Mutations in a nanobody designed against a winged helix-turn-helix regulator

The target was a winged helix-turn-helix transcriptional regulator from Actinomycetes, possibly a single domain of it.

Target sequence: MPGSGRRSLLRELSRGELTFGGLKAALPELSDKVLAERLAALVDRGIADRIAHRGYPNRVTYSLTEAGNTLRPLLIELYRTGTRLQELQRGL

Starting nanobody, numbered sequentially like the target: QVQLVESGGGLVQPGGSLRLSCAASRSISRFAFMGWYRQAPGKERESVASHVLDDTIIYADSVKGRFTISRDNAKNTVYLQMNSLKPEDTAVYYCTTVDRRTSKESWGQGTQVTVSS

The predicted pose of the binder on its target:
Amino acid sequence: MPGSGRRSLLRELSRGELTFGGLKAALPELSDKVLAERLAALVDRGIADRIAHRGYPNRVTYSLTEAGNTLRPLLIELYRTGTRLQELQRGL
Amino acid sequence: QVQLVESGGGLVQPGGSLRLSCAASRSISRFAFMGWYRQAPGKERESVASHVLDDTIIYADSVKGRFTISRDNAKNTVYLQMNSLKPEDTAVYYCTTVDRRTSKESWGQGTQVTVSS
């Protein structure tokens, strides 16, 4: 179904650095498994950064890369268009 | 393609302990998600404990302080140490993963845990 969770993840990452727990709290509709899968994909494609902060305790945060910020409007429109296409297909 | 084999289930008295193991057929460093779900009779499958994106560990509220998830990357194995077991922990426990590169989900066959006096 729709990429609303994908758009919401991009939106949250554009707001600044968040931990996985922070993303989970902001996106309660996503299961931990789905959030992990989508976030890993963004990191692996260079759309999001995984940033390790040394300290007690060590902390990992995520944010959009420069490429990710550049692509964000396109990706949002892609997900929105995909949702509309699925709605059009409901009348098989 | 990825095989997951659980072991360590069984019958145990309330207050007892069990250690579940999940051996993966491939390196567990490849997974975006790996963890444990459980399903009691007549109930929906629920998340118990998981590793997400390297260092993050998440527990269901009902098991916090009693269960500990861990992994041994050299053995491609994920563990669930279950202490202070209660009858409501009775369920089939499933190991599950999401491959980081393919996003493919994999499930083990499950191992029965029964907590009964």
């Amino acid at each position: 179904m729709p990429g609303s969770g994908r758009r919401s993840l991009l939106r949250e990452l554009s707001r600044g650095e968040l931990t996985f727990g922070g993303l989970k709290a902001a996106l309660p509709e996503l299961s931990d498994k789905v959030l992990a899968e989508r976030l890993a994909a963004l990191v692996d494609r260079g759309i999001a950064d995984r940033i390790a902060h040394r300290g007690y305790p060590n902390r990992v945060t995520y944010s959009l890369t420069e490429a990710g910020n550049t692509l964000r409007p396109l990706l949002i429109e892609l997900y929105r268009t995909g949702t509309r296409l699925q709605e059009l297909q409901r009348g098989l | 393609q990825v095989q997951l084999v659980e072991s360590g289930g069984g019958l145990v008295q309330p207050g007892g302990s069990l250690r579940l193991s999940c051996a993966a057929s491939r390196s567990i460093s490849r997974f975006a998600f790996m963890g444990w779900y459980r399903q009691a009779p007549g109930k929906e499958r629920e998340s118990v404990a998981s590793h997400v994106l390297d260092d993050t560990i998440i527990y269901a509220d009902s098991v916090k302080g009693r269960f500990t998830i861990s992994r041994d990357n050299a053995k491609n194995t994920v563990y669930l140490q279950m202490n202070s077991l209660k009858p409501e922990d009775t369920a089939v426990y499933y190991c599950t993963t999401v491959d980081r590169r393919t996003s493919k989900e994999s499930w083990g066959q499950g191992t029965q845990v029964t907590v009964s006096s």

All structures and binding effects described here were predicted by computation, and none was measured.

Trial 1. The starting design received p.Leu53Glu + p.Val98Ile + p.Ser103Pro + p.Glu105Asp. In CDR2, Leu53 had touched the target's Leu39, Ala40 and Tyr62. In CDR3, Val98 had contacted target Lys33 and Glu37, Ser103 had hydrogen-bonded to Glu37, and Glu105 had paired with Lys33. Computed binding went up, and all four mutations were kept. Glu53 hydrogen-bonded to Tyr62, touched Val60 and formed a salt bridge with Arg50, which the binder's Asp55 gave up. Ile98 additionally reached Ala36, Pro103 lay against Ala40, Ala41 and Asp44, and Asp105 retained the Lys33 bridge. An acid plausibly suited the polar strand residues and nonpolar side chains the helix, although no mutation could be credited individually.

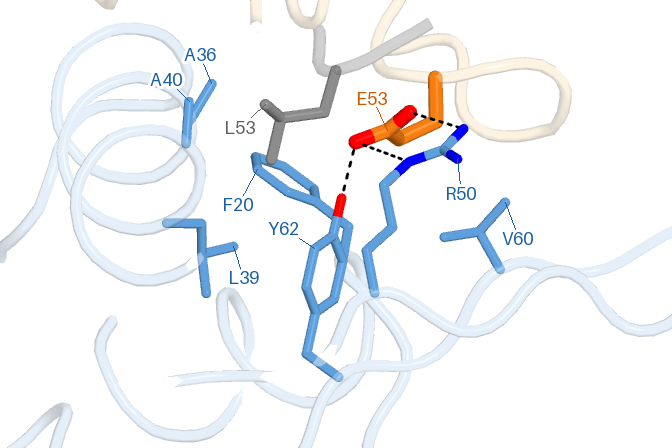
p.Leu53Glu near target Arg50, Val60 and Tyr62, with the old side chain gray, the new one orange and target residues blue. In every panel, a dashed line is a polar contact in that particular model; the description keeps to bonds found in a majority of the models.

Trial 2. The next variant carried p.Phe33Leu + p.Val52Ala + p.Glu53Gln + p.Asp105Tyr. Phe33 of CDR1 had rested on the target's Asp32, Lys33 and Ala36, and Val52 on its Phe20, while Glu53 and Asp105 had bridged to Arg50 and Lys33. Computed binding went down sharply, and the variant could not be placed reliably on the target. Neutralizing both acids while shrinking two hydrophobic side chains probably removed too much support.

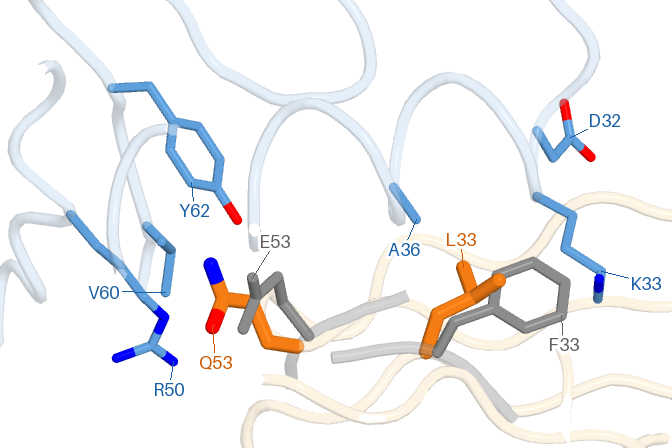
p.Phe33Leu and p.Glu53Gln overlaid on the earlier pose, near target Asp32, Lys33, Ala36, Arg50 and Tyr62.

Trial 3. The single mutation p.Ile58Tyr replaced a CDR2 residue that had touched target Lys24 and Asp32. It raised computed binding and was carried forward. Tyr58 retained those neighbours and also reached Phe20, while the binder's Ser50 gained a hydrogen bond to Asp32. An aromatic ring with a polar tip seemed well matched to this partly aromatic, partly charged patch.

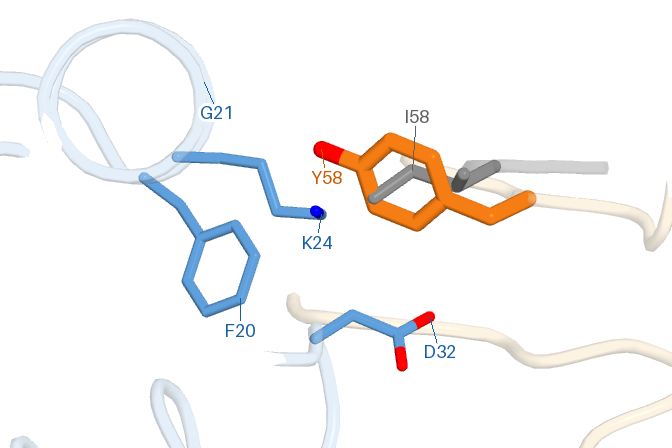
p.Ile58Tyr among target Phe20, Gly21, Lys24 and Asp32.

Trial 4. In p.Glu53Leu + p.Thr96Ser + p.Arg100Thr + p.Asp105Glu, two positions returned to their starting residues. Glu53 had engaged the target's Arg50, Val60 and Tyr62, Thr96 and Asp105 had contacted its Lys33, and Arg100 had lain against Arg50. Computed binding fell far below that of the best design so far, with no dependable binding geometry. Leucine could not reproduce the polar bonds of Glu53, but the starting design had also had Leu53 and Glu105, so the combination may have been responsible.

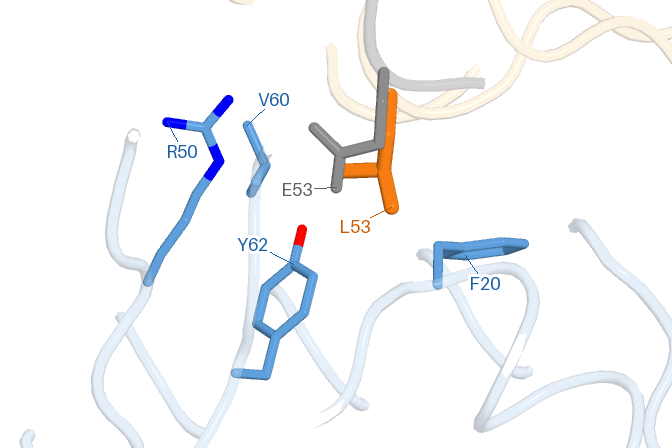
p.Glu53Leu superimposed on the earlier pose, beside target Arg50, Val60 and Tyr62.

Trial 5. The pair p.Arg30Ser + p.Asp54Glu altered the periphery, where Arg30 of CDR1 had no lasting target contact and Asp54 of CDR2 only brushed the target's loop residue Asn58. Computed binding rose, and both mutations were retained. Ser30 likewise stayed clear of the target, whereas Glu54 hydrogen-bonded to Asn58. The extra methylene probably brought the carboxylate within reach, although an indirect contribution from Ser30 remained possible.

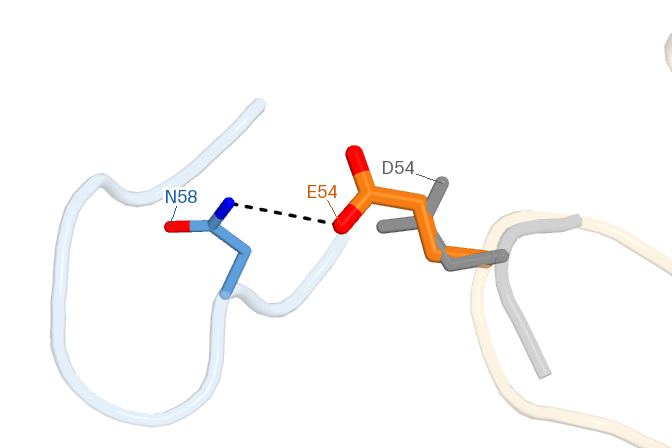
p.Asp54Glu beside target Asn58.

Trial 6. With p.Asp105Lys, the charge was reversed on a residue that had formed a salt bridge with target Lys33 while lying near Glu37. A steep drop in computed binding followed, and the model found no trustworthy arrangement of the complex. Repulsion from Lys33 presumably outweighed any attraction to Glu37.

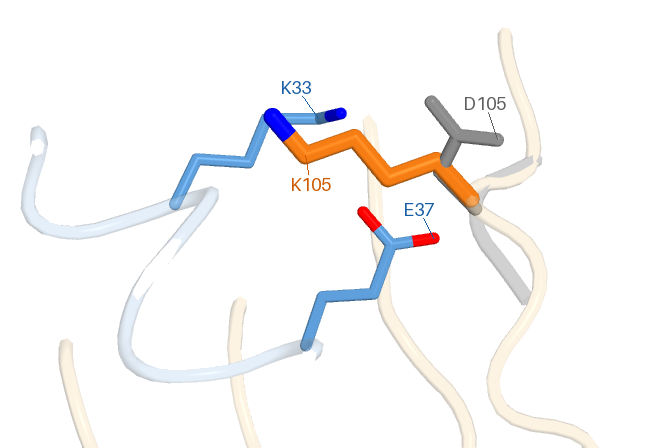
p.Asp105Lys laid onto the earlier pose, near target Lys33 and Glu37.

Trial 7. Lysines were introduced by p.Tyr58Lys + p.Pro103Lys. Tyr58 had covered the target's Phe20, Lys24 and Asp32, and Pro103 its Ala40, Ala41 and Asp44. Computed binding went down markedly. Lys103 preserved the proline's contacts and added a salt bridge to Asp44, but Lys58 merely grazed Asp32. Losing the ring's contacts, or the rigidity of proline, may have cost more than the new ion pair supplied.

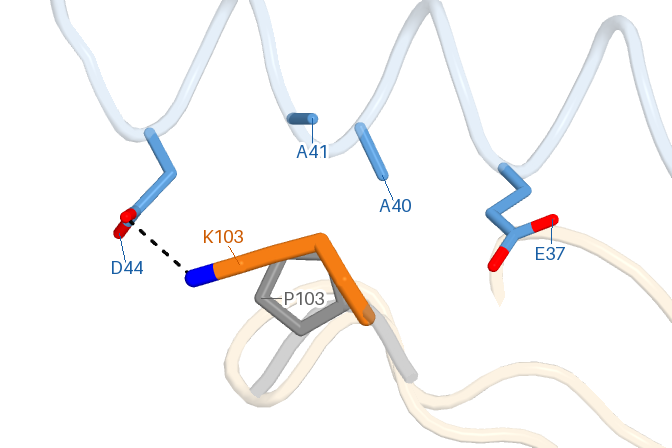
p.Pro103Lys near target Glu37, Ala40, Ala41 and Asp44.

Trial 8. The mutations p.Glu54Ser + p.Arg100Lys affected the hydrogen bond from Glu54 to target Asn58 and the contact of Arg100 with the like-charged Arg50. The result was a large fall in computed binding. Ser54 scarcely reached Asn58, Lys100 still held a positive charge against Arg50, and the binder's Pro103 lost contact with Asp44. The missing hydrogen bond fitted the idea that position 54 needed reach, though the lysine may also have contributed.

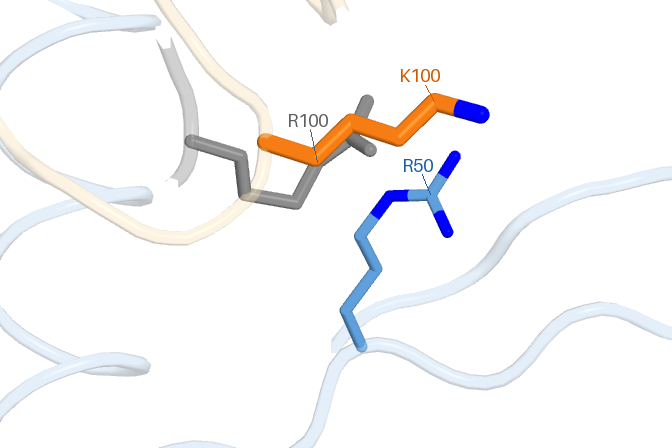
p.Arg100Lys beside target Arg50.

Trial 9. Both mutations in p.Asp55Tyr + p.Tyr58Phe lay in CDR2, where Asp55 had skimmed target Pro57 and Asn58, and Tyr58 had contacted Phe20, Lys24 and Asp32. Computed binding declined. Tyr55 touched Asn58 and Arg59 and hydrogen-bonded to Asn58, but Glu54 lost its own bond there. Phe58 kept the tyrosine's neighbours. The cost may have come from displacing Glu54 or from removing the hydroxyl near charged target residues.

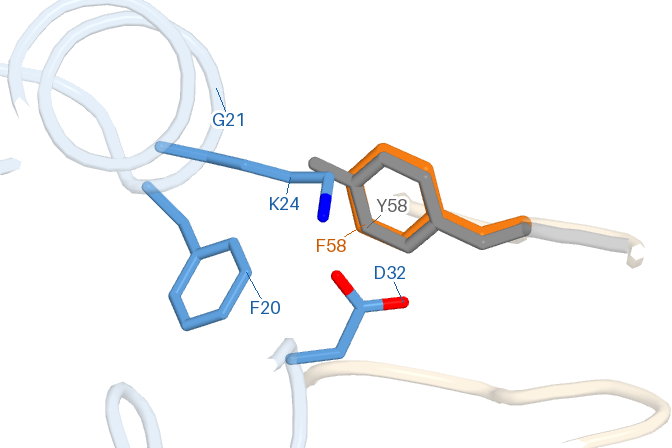
p.Tyr58Phe among target Phe20, Gly21, Lys24 and Asp32.

Trial 10. Next came p.Glu53Asp + p.Tyr58Met, shortening the acid that engaged target Arg50, Val60 and Tyr62 and replacing the ring beside Phe20, Lys24 and Asp32. Relative to the best design so far, computed binding went down. Both new residues kept the same partners, so the contacts did not explain the loss. A shorter acid or a flexible methionine may have fitted less closely.

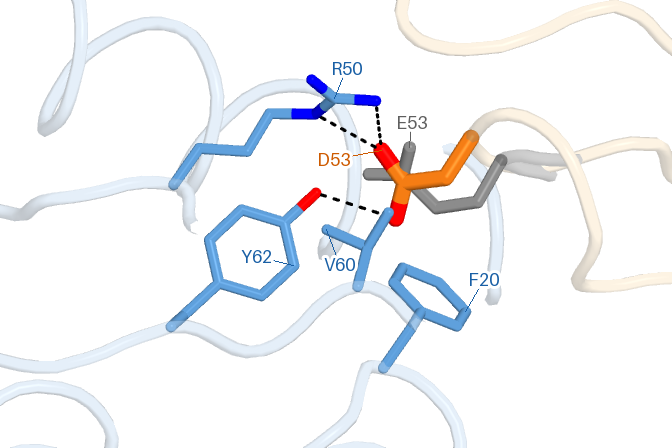
p.Glu53Asp near target Arg50, Val60 and Tyr62.

Trial 11. The combination p.Tyr58Phe + p.Arg100Tyr removed the hydroxyl from the ring contacting target Phe20, Lys24 and Asp32, and replaced the arginine lying against Arg50. Computed binding dropped substantially. Phe58 retained its contacts, while Tyr100 touched Ala40 and Arg50 and hydrogen-bonded to Tyr62. These apparently favorable contacts did not account for the result. The lost hydroxyl, shared with trial 9, was one possible cause.

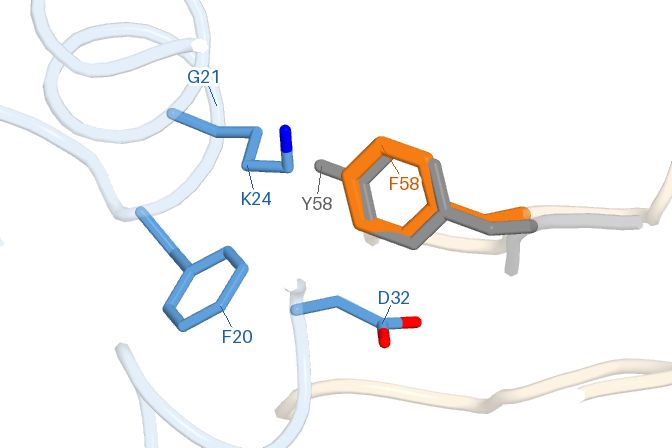
p.Tyr58Phe with target Phe20, Lys24 and Asp32 nearby.

Trial 12. Before p.Ala32Ile + p.Asp99Arg, Ala32 of CDR1 had only just reached the target's Ala36 and Ala40, and Asp99 of CDR3 had no persistent partner. Computed binding went up, making this the best design so far. Ile32 settled against both alanines, while Arg99 lightly touched Ala40. Nearby, the binder's Thr102 gained a backbone hydrogen bond to Asp44, and Ile98 exchanged its Ala36 contact for one with Lys33. Isoleucine probably filled space above the small alanines, but the two effects were not separated.

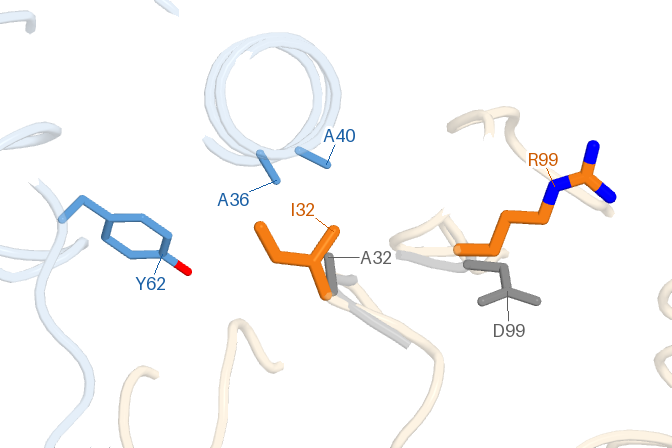
p.Ala32Ile and p.Asp99Arg with target Ala36, Ala40 and Tyr62.

Trial 13. In p.Ile32Thr + p.Arg100Tyr, the replaced residues had respectively covered target Ala36 and Ala40 and lain near Arg50. This lowered computed binding. Thr32 made only faint contact with Ala36, Arg50 and Tyr62, and Tyr100 touched Val43 and Arg50. The binder's Tyr58 lost Phe20 and Asp32, and its Ser50 lost the bond to Asp32. A smaller, more polar residue probably covered the alanines poorly, though either mutation could have shifted the interface.

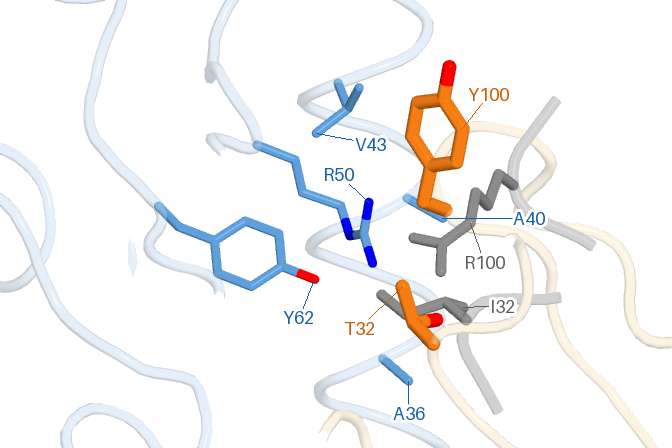
p.Arg100Tyr and p.Ile32Thr near target Ala36, Ala40, Val43 and Arg50.

Trial 14. Alone, p.Asp105Pro replaced the acid paired with target Lys33. Computed binding went down heavily. Pro105 still touched Lys33 but could not form a salt bridge; meanwhile, the binder's Ile32 lost Ala40, and its Tyr58 lost Phe20 and Asp32. Together with trial 6, this suggested that the negative charge mattered, although proline may also have distorted the backbone.

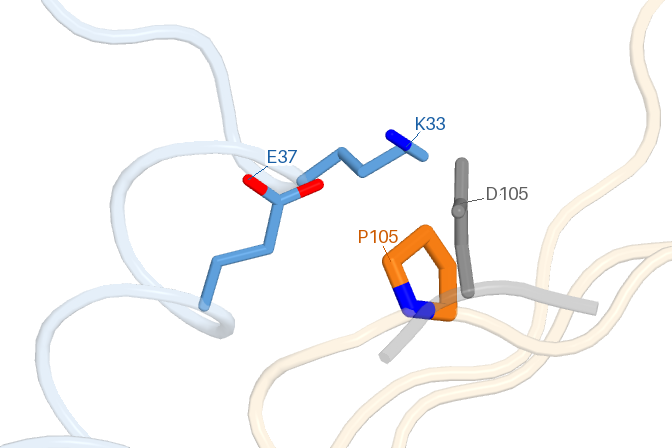
p.Asp105Pro beside target Lys33 and Glu37.

Trial 15. Chemically conservative changes were combined in p.Phe33Trp + p.Glu53Asp + p.Ile98Val + p.Arg100Lys. Phe33 had contacted the target's Asp32, Lys33 and Ala36; Glu53 its Arg50, Val60 and Tyr62; and Ile98 its Lys33 and Glu37. Arg100 had been near Arg50. Computed binding fell steeply, leaving the binder's position uncertain. Tryptophan may have crowded the helix, but Asp53 and Lys100 had also appeared in variants with lower computed binding.

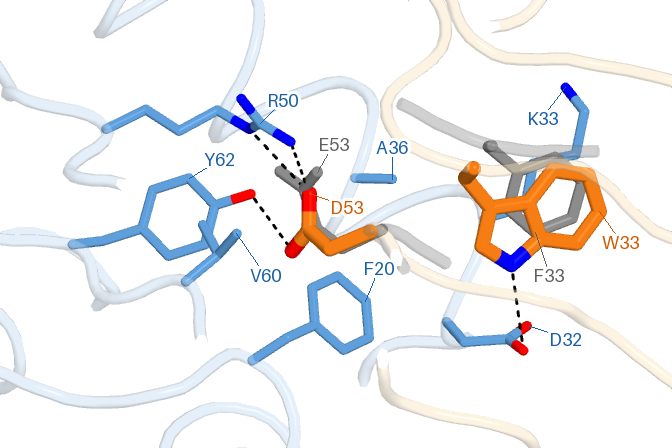
p.Glu53Asp and p.Phe33Trp near target Asp32, Lys33, Ala36, Arg50 and Tyr62.

Trial 16. The mutation p.Arg99Phe changed a CDR3 residue in only glancing contact with target Ala40. Computed binding was much reduced. Phe99 touched Ala40 just as lightly, so direct contacts offered no explanation. Arginine may have supported the loop's conformation or tolerated exposure to solvent better.

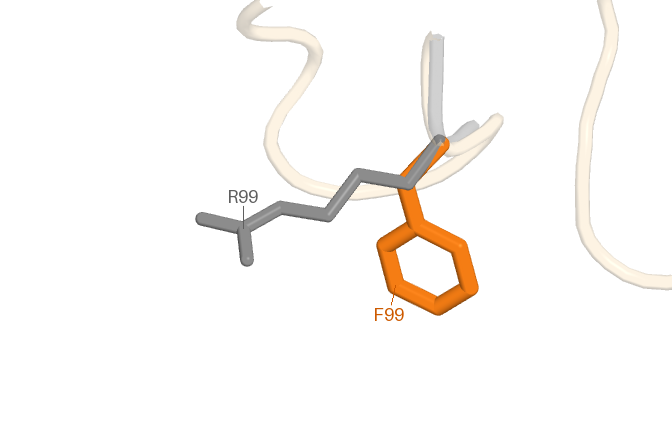
p.Arg99Phe, with no target residue close enough to be drawn.

Trial 17. Tyrosines were placed by p.Glu53Tyr + p.Ile98Tyr, where Glu53 had engaged target Arg50, Val60 and Tyr62, and Ile98 had rested on Lys33 and Glu37. Computed binding went down by a wide margin, and no convincing complex emerged. Loss of the Arg50 salt bridge and crowding by the rings were both plausible causes.

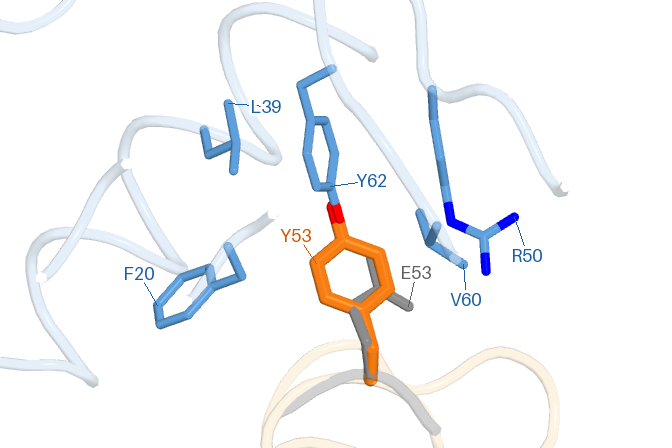
p.Glu53Tyr overlaid on the earlier pose, near target Leu39, Arg50, Val60 and Tyr62.

The best design overall was that of trial 12, which also carried the mutations of trials 1, 3 and 5. Its computed binding was far above that of the starting design, and its interface was predicted with confidence.

Final sequence: QVQLVESGGGLVQPGGSLRLSCAASRSISSFIFMGWYRQAPGKERESVASHVEEDTIYYADSVKGRFTISRDNAKNTVYLQMNSLKPEDTAVYYCTTIRRRTPKDSWGQGTQVTVSS

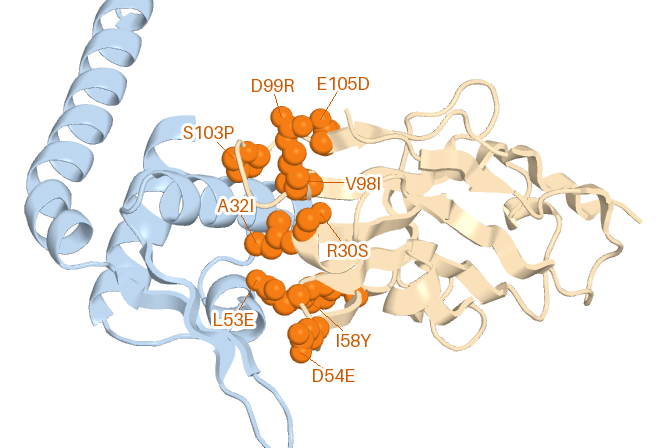
The whole final complex, with the target pale blue, the binder pale orange and side chains differing from the start as orange spheres.

Against this target, the predictions favored acids facing its basic residues: binder Asp105 at Lys33, and Glu53 at Arg50 and Tyr62. They favored Tyr58 over the target's Phe20, Lys24 and Asp32, with binder Val52 beside Phe20 and Ser50 bonded to Asp32. Along the target helix from Asp32 to Asp44, they favored largely nonpolar cover from Ile32, Phe33, Ile98 and Pro103, supported by Tyr37, Thr96 and Thr102. The evidence was most direct for Tyr58 and Asp105, which were tested singly, as was the preference for arginine over phenylalanine at the peripheral position 99.

The predictions disfavored lysine or proline at binder position 105. Less certainly, because other mutations accompanied them, they disfavored replacing Glu53 or Phe33, shortening Glu54 or Ile32, and exchanging Tyr58 for phenylalanine, methionine or lysine. Every variant that replaced Arg100 also had lower computed binding, despite that residue's like charge beside target Arg50, so removing this apparent repulsion could not be assumed to help.